HypA is a nickel metallochaperone that helps hydrogenases mature, and the target here is the version from a Nitrospira species.

The site is a helix and a neighbouring β-strand, and the starting design is a 67-residue minibinder that lays its sheet against them.

Target sequence: MHELQLLQQVVRIVDEQCRKFPDHKLSMIHLTIGSHSHLASHSLEELQDTFQFASKGTSLESATLKIHTHVTHGTCQSCHTSLTYLSDALSCSQCGSVDISWDAHPELVITGLEFLERTIR

Starting binder: PLIKTIELNPESYDEETDEAIFDAILRYRSSSGREYEVRGRYLVDEDGAVLLFDSPEQAARYLEAIQ

In silico complex, binder last:
């Protein structure tokens, strides 16, 4: 529920940005979700359906949503091994240390907004 | 202009009012290739979203970026 409300908030933010470019039509929205995010626990179909519902009546209604996943990486501060975030793993797989520096990727990033001009050339 | 990225970091959410605040970093690229980075906050509610700037300098940078 909380995660789906986040998509509604994104729609409102993108719609605000679209109003700054009135001579163009939004065609595609690229979202990148961190693998550590609660959003990543939802299916793509759930996310797409929520976006479609939230975008009705907005500039985004006809736009395509592309969802990408950022694999969250970390470095063990004890043995310097590179690690991938796993929700059920609490420690470094090499040395057992809990001192892991995870990358600071936001939970959600809008990684692209694509617009079409009114006249195709 | 091309919007390259909008990074949103949740700052607060009020369930009673459905109001959310996000820290925002917006990155644009003009048709000439000039790149802009603007810092601010988005206030979001049922009626829409409003971008608030961290300083007059950020506001000026944003206005230049969207022209």
């Amino acid at each position: 529920m909380h995660e789906l409300q986040l998509l509604q908030q994104v729609v409102r933010i993108v719609d605000e940005q679209c109003r700054k470019f009135p001579d163009h039509k939004l065609s595609m929205i690229h979202l990148t979700i961190g693998s550590h995010s609660h959003l990543a626990s939802h299916s793509l179909e759930e996310l797409q359906d929520t976006f479609q519902f939230a975008s009705k009546g907005t500039s985004l209604e006809s736009a395509t949503l592309k969802i990408h996943t950022h694999v969250t990486h970390g470095t063990c501060q004890s043995c310097h091994t590179s690690l991938t975030y796993l929700s059920d793993a609490l420690s470094c797989s090499q040395c057992g240390s809990v001192d892991i520096s995870w990358d600071a990727h936001p939970e959600l990033v809008i990684t692209g907004l694509e617009f079409l001009e009114r006249t195709i050339r | 202009p091309l919007i390259k990225t909008i990074e949103l970091n949740p700052e607060s959410y009020d369930e009673e009012t459905d109001e959310a605040i996000f820290d925002a970093i917006l990155r644009y690229r003009s048709s000439s290739g000039r790149e802009y980075e603007v810092r601010g906050r988005y206030l979001v509610d049922e009626d829409g979203a409003v971008l608030l700037f961290d300083s007059p300098e950020q506001a000026a940078r944003y206005l230049e970026a969207i022209q």

Every structure here is computed, and so is every verdict on whether binding rises, falls or holds; nothing is measured. Each design adds binder mutations to the running best, initially the starting binder, and is compared with it.

## Design 1

Q: Binder V44 packs against the target's Q9, R12 and I13, while E46 and L51 only graze the target. What do V44→K, E46→P and L51→H do?

A: Predicted binding is far weaker, and no reliable complex emerges. A lysine beside the target's positive R12 and greasy I13 is a plausible cause, though the proline could also distort its loop.

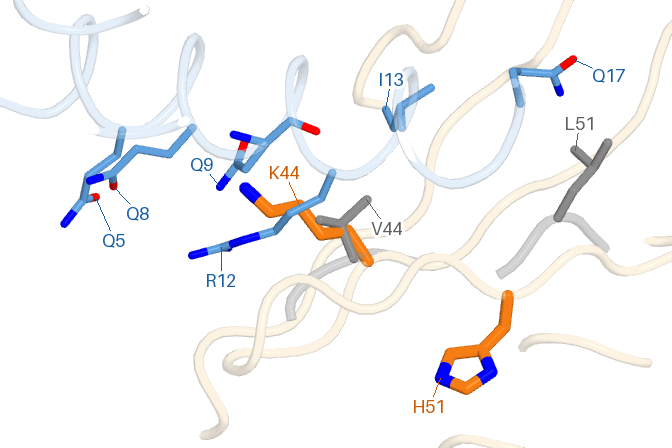
V44→K and L51→H overlaid on the starting pose near target Q9, R12, I13 and Q17, with old side chains gray, new ones orange and target residues blue. Here and below, any dashes link polar atoms that lie close in one sampled model; some don't hold up in repeat predictions, and the text doesn't count them.

## Design 2

Q: Binder A20 brushes the target's Q9, and D45 makes a backbone hydrogen bond to the target's R12. How do A20→G and D45→E fare?

A: Predicted affinity decreases. Both contacts survive, while others shift along the binder's first strand. Glycine may loosen the sheet, but the contacts offer no clear explanation.

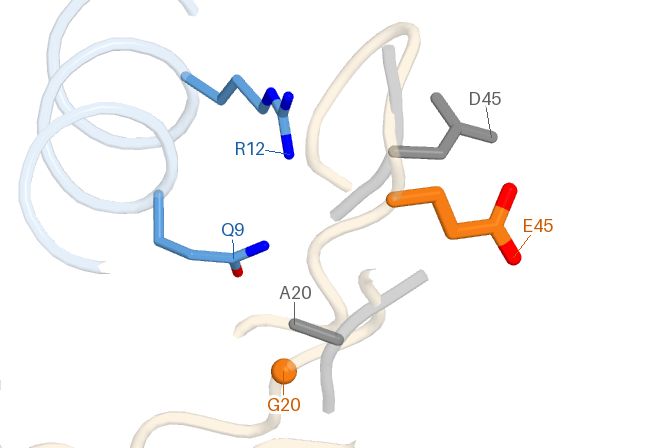
D45→E and A20→G beside target Q9 and R12.

## Design 3

Q: Binder Y42 rests on the target's I13 and E16 and hydrogen-bonds to its E16 and Q17; G48 and L51 hardly reach the target. What follows from Y42→L, G48→D and L51→Y?

A: The design is much less likely to bind, by the model, which cannot settle on a placement. Leucine cannot make tyrosine's hydrogen bonds, a likely cost, though the other mutations may contribute.

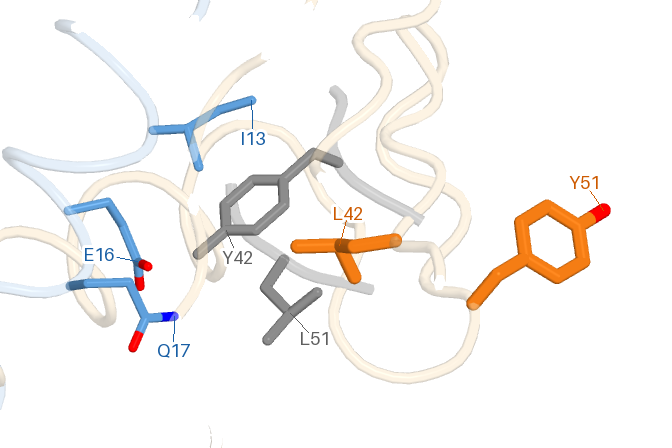
Y42→L and L51→Y overlaid on the starting pose, with target I13, E16 and Q17.

## Design 4

Q: Binder L2 skims the target's L113, and D45 bonds to the target's R12. What about L2→F with D45→N?

A: Predicted affinity is essentially unchanged, so the starting binder stays. F2 still only skims the target, and N45 keeps the bond, presumably because it runs through the backbone.

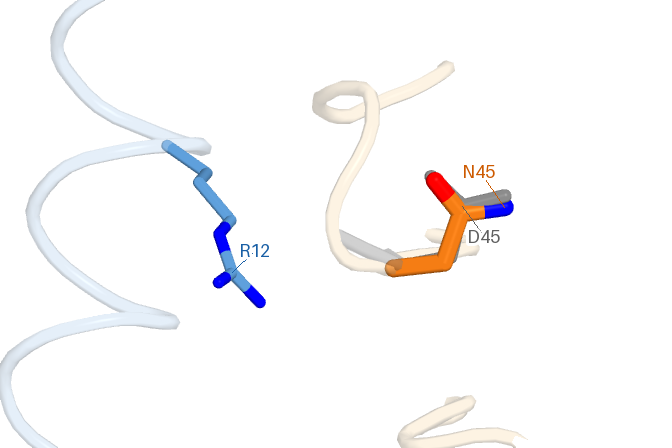
D45→N next to target R12.

## Design 5

Q: Binder L8 and Y42 both lean on the target's I13, with Y42 also bonding to the helix. What happens with L8→M and Y42→W?

A: Predicted affinity drops steeply, leaving no trustworthy pose. Tryptophan, like leucine before it, lacks the tyrosine hydroxyl, which may be the shared problem. The effect of M8 cannot be separated.

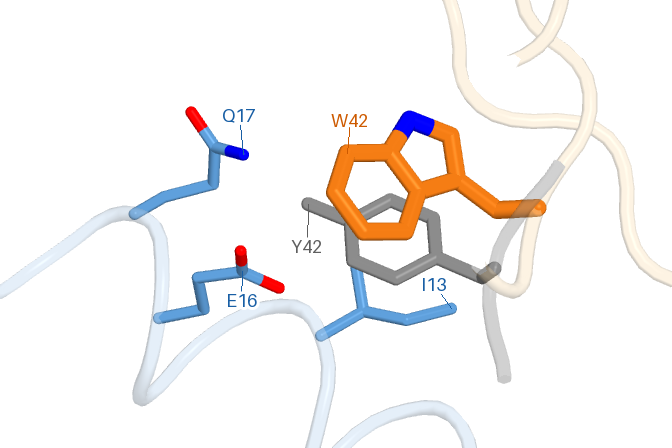
Y42→W with target I13, E16 and Q17.

## Design 6

Q: Binder K4 grazes the target's T111 and G112, I21 has no lasting contact, and D45 bonds to the target's R12. How do K4→L, I21→T and D45→N play out?

A: Predicted binding is stronger, and all three mutations enter the running best. L4 packs on the target's Q17 and L113 and pairs backbones with L113, while binder L2 now pairs with target F115 and binder I3 loses its contacts. T21 stays out of contact and N45 keeps its bond, so better strand pairing around L4 is the likeliest reason.

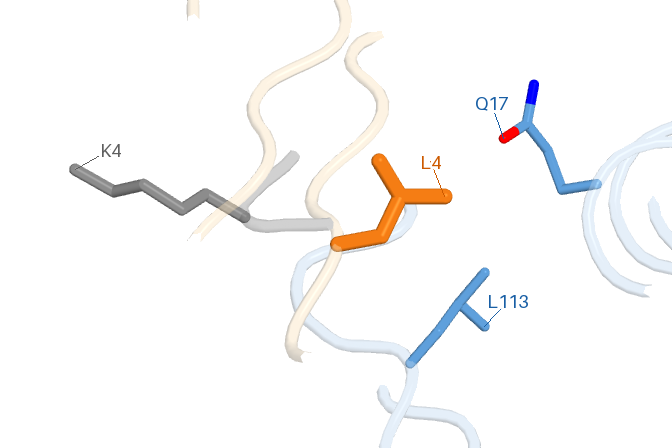
K4→L with target Q17 and L113.

## Design 7

Q: Binder L2 now touches the target's F21 and F115, and V44 sits on the target's Q9, R12 and I13. What comes of L2→F and V44→I?

A: Predicted affinity decreases sharply. F2 adds the target's H24 and I44 keeps valine's partners, but binder F22 loses target I13. Since F2 was tolerated in design 4, the extra methyl of I44 may be crowding the helix.

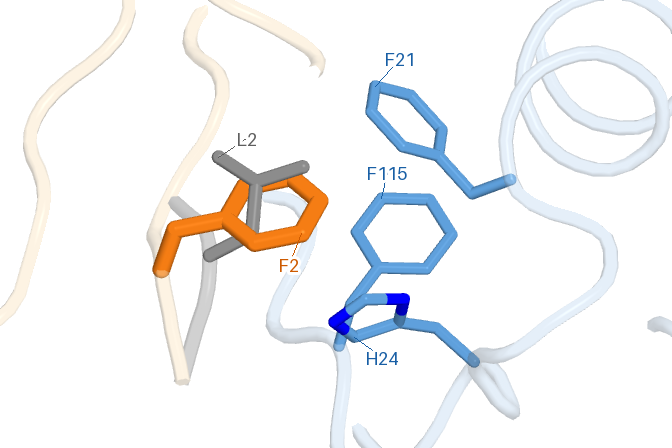
L2→F among target F21, H24 and F115.

## Design 8

Q: Binder E7 packs on the target's V109, N9 lies at the fringe of target P106, and Y13 packs on and hydrogen-bonds to target Q5. What do E7→P, N9→Y and Y13→L bring?

A: By the model, binding becomes far less likely. Y9 gains packing on the target's P106, but P7 and L13 make only glancing contact. Proline lacks a backbone NH and probably disturbs the pairing strand; losing the grip on target Q5 may also hurt.

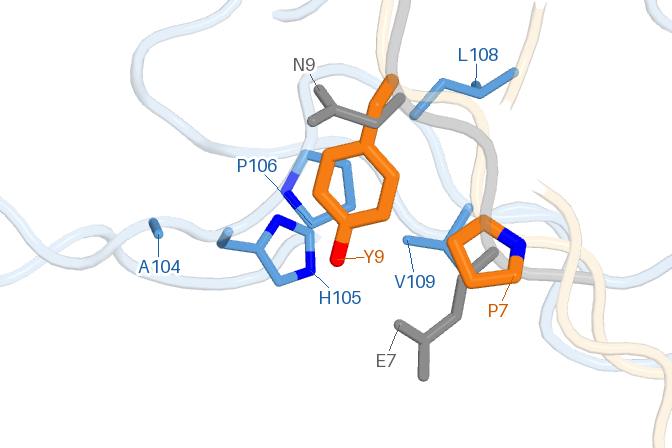
N9→Y and E7→P near target P106, L108 and V109.

## Design 9

Q: Binder L2 lies against the target's F21 and F115, and F53 has no steady partner. What is the result of L2→F with F53→Y?

A: Predicted affinity increases, and both mutations are carried forward. F2 keeps its backbone pairing and adds the target's H24, and Y53 just reaches target K20, although binder Y28 and Y62 each lose a contact. A ring plausibly suits this aromatic cluster, but neither mutation is tested alone. The result also points to I44 as the trouble in design 7.

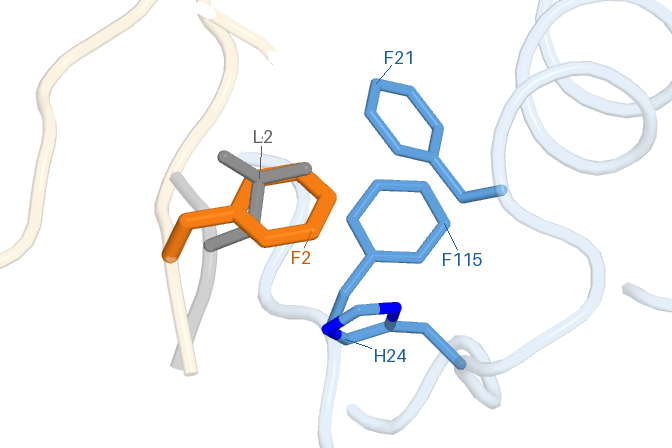
L2→F beside target F21, H24 and F115.

## Design 10

Q: Binder I6 packs on the target's Q17 and I110 and pairs backbones with I110; binder I66 touches target F21. How do I6→H and I66→V fare?

A: Predicted binding is much weaker, with no dependable docking. A polar ring probably fits poorly in the greasy seam between the target's helix and strand, though V66 may share the blame.

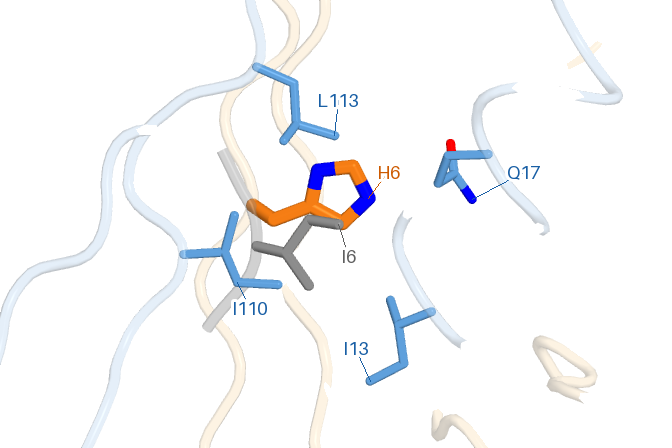
I6→H with target I13, Q17, I110 and L113.

## Design 11

Q: Binder F22 covers the target's L6, Q9 and I13, V44 packs alongside it, and Y53 brushes target K20. What happens with F22→L, V44→K and Y53→F?

A: Predicted affinity falls a long way, and the model finds no convincing complex. This echoes design 1, the other with K44, though shrinking F22 could also strip packing from the helix.

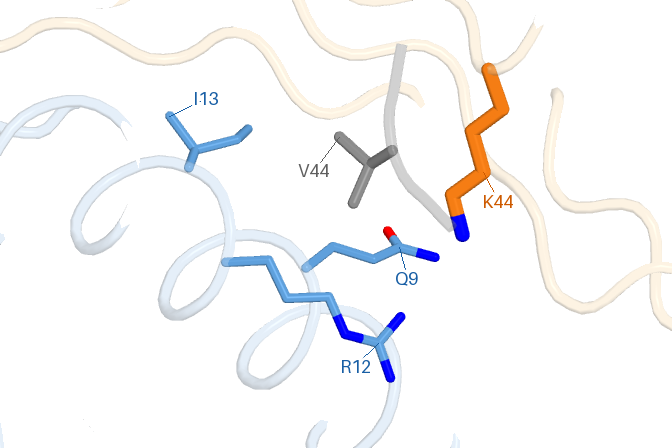
V44→K overlaid on the running best's pose, near target Q9, R12 and I13.

## Design 12

Q: Binder L4 nestles against the target's Q17 and L113, and I66 against target F21. What do L4→Y and I66→A do?

A: The design is far less likely to bind, by the model. Yet Y4 adds a hydrogen bond to the target's Q17 and packing on its F115, and A66 still reaches its F21. The contacts don't explain the drop; tyrosine may be too bulky, or alanine too small.

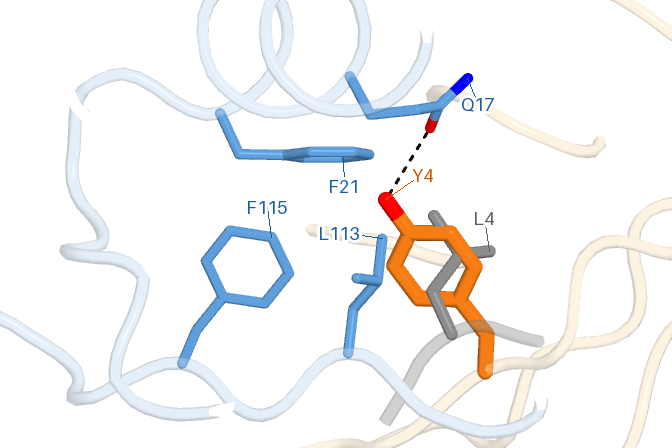
L4→Y with target Q17, F21, L113 and F115.

## Design 13

Q: Binder F22 spans the target's L6, Q9 and I13, while I66 meets target F21. What about F22→Y and I66→S?

A: Predicted binding is weaker. Y22 hydrogen-bonds to the target's Q9 but leaves its L6 and I13, and S66 still touches its F21. Trading hydrophobic packing for a polar bond seems a poor exchange, even with new bonds from binder Y53 and Y62; the smaller S66 may matter too.

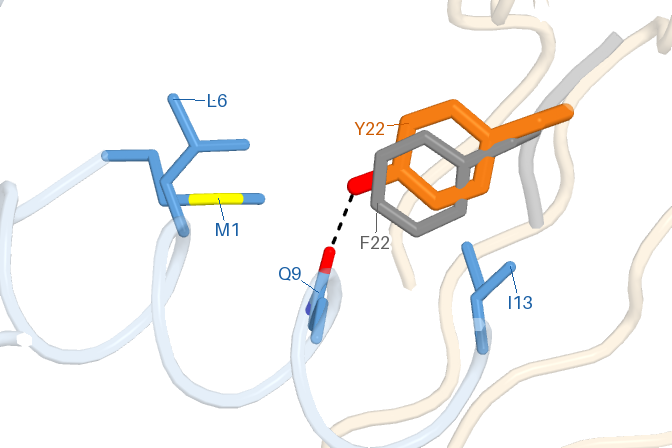
F22→Y with target M1, L6, Q9 and I13.

## Design 14

Q: Binder T5 packs on the target's T111 and bonds to its backbone, I6 pairs with target I110, and V44 rests on the helix. What follows from T5→S, I6→L and V44→H?

A: Predicted affinity decreases greatly, and no pose is credible. All three mutations remove β-branched residues, which favor strands, and histidine may also crowd the spot valine filled.

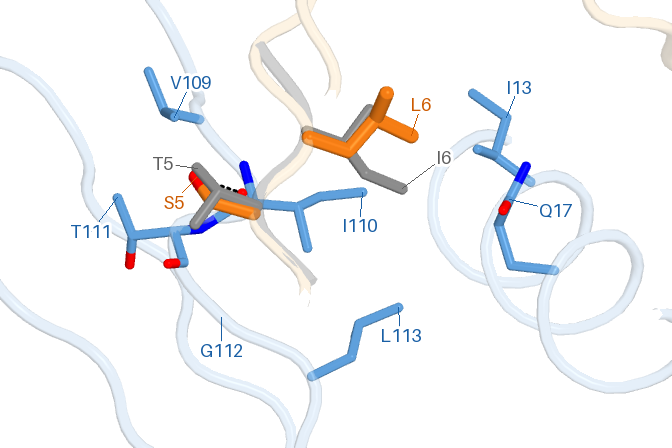
I6→L and T5→S near target I13, Q17, I110 and T111.

## Design 15

Q: Binder T5 hydrogen-bonds to the backbone of the target's T111, and Y13 to the target's Q5. How do T5→E and Y13→M play out?

A: Predicted affinity rises, making this the running best. Both bonds go, but E5 still packs on the target's T111, and M13 spreads across its H2, Q5 and L6. Binder D14 and D18 gain hydrogen bonds to target Q5 and Q9. Flexible methionine may seat this end better than tyrosine or leucine, though E5 could contribute.

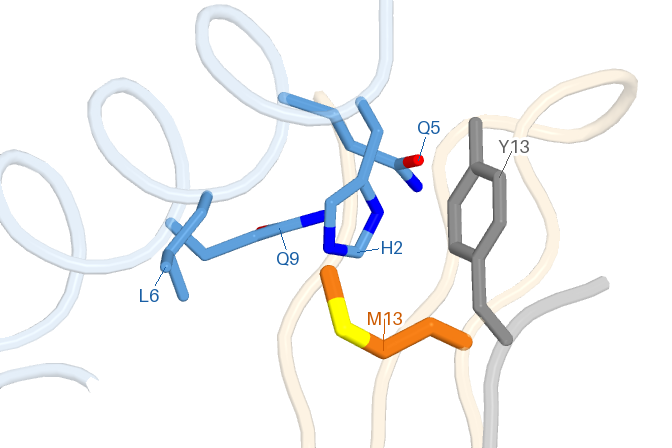
Y13→M with target H2, Q5, L6 and Q9.

## Design 16

Q: Binder E7 now only skirts the target's P106 and V109, and M13 lies on the target's H2, Q5 and L6. What comes of E7→M and M13→E?

A: Predicted binding is far weaker. M7 packs on the target's V109, but E13 has no lasting contact, and the bonds from binder D14 and D18 disappear. A charge probably cannot replace methionine's hydrophobic packing.

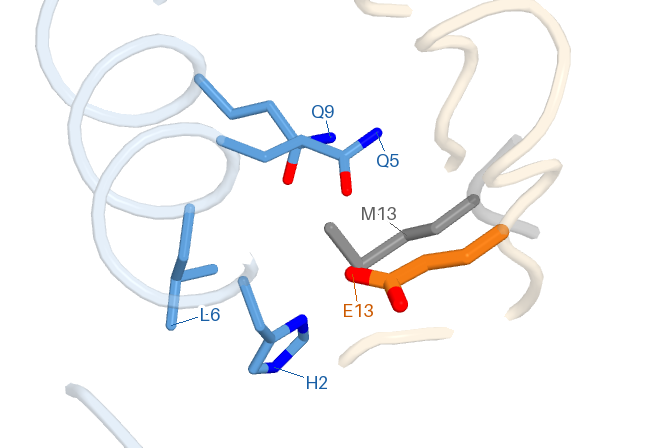
M13→E near target H2, Q5, L6 and Q9.

## Design 17

Q: Binder D18 hydrogen-bonds to the target's Q9 and forms a salt bridge with its R12, while E19 grazes target Q5 and Q9. What do D18→E and E19→D do?

A: Binding is less likely, by the model. E18 loses both interactions, D19 drifts out of contact, and binder D14 loses its bond to target Q5. The charges are unchanged, so side-chain length is the likely issue.

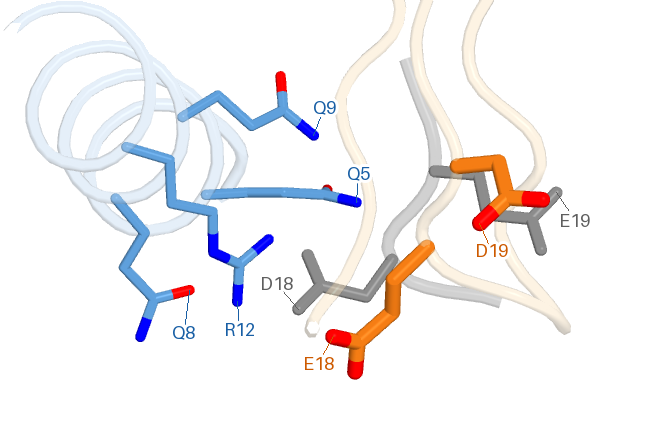
D18→E and E19→D near target Q5, Q8, Q9 and R12.

## What HypA wants

The overall best is design 15, with far stronger predicted binding than the start. It carries L2→F, K4→L, T5→E, Y13→M, I21→T, D45→N and F53→Y.

Final binder: PFILEIELNPESMDEETDEATFDAILRYRSSSGREYEVRGRYLVNEDGAVLLYDSPEQAARYLEAIQ

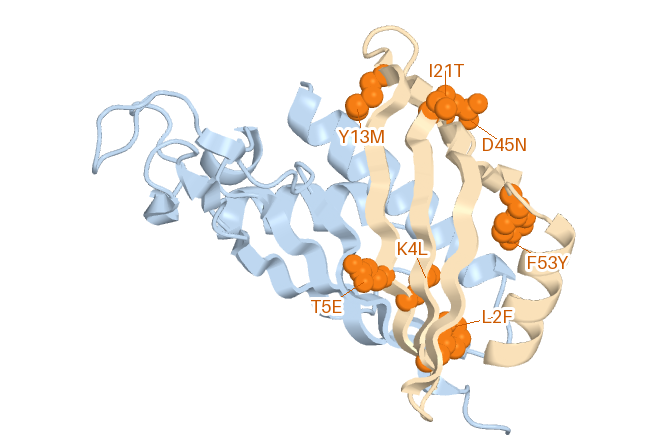
The final complex, with the target pale blue, the binder pale orange and side chains that differ from the start as orange spheres.

Mutations always came in groups, so lessons about single positions are inferences. The predictions favor a binder strand that extends the target's sheet, with binder F2, L4 and I6 pairing with target F115, L113 and I110. That means an aromatic ring at position 2 and medium-sized aliphatic side chains at 4 and 6.

Along the target's helix, they favor hydrophobic packing with polar bonds around it. Binder F22 and a compact V44 cover target I13, and a flexible M13 reaches target H2, Q5 and L6. Binder Y42 bonds to target E16 and Q17, a short acidic D18 meets target Q9 and R12, and I66 rests on target F21.

In the binder, the predictions argue against proline in the pairing strand, extra bulk or charge at 44, a charge at 13, polar rings at 6 or 22, replacing Y42 and shrinking I66.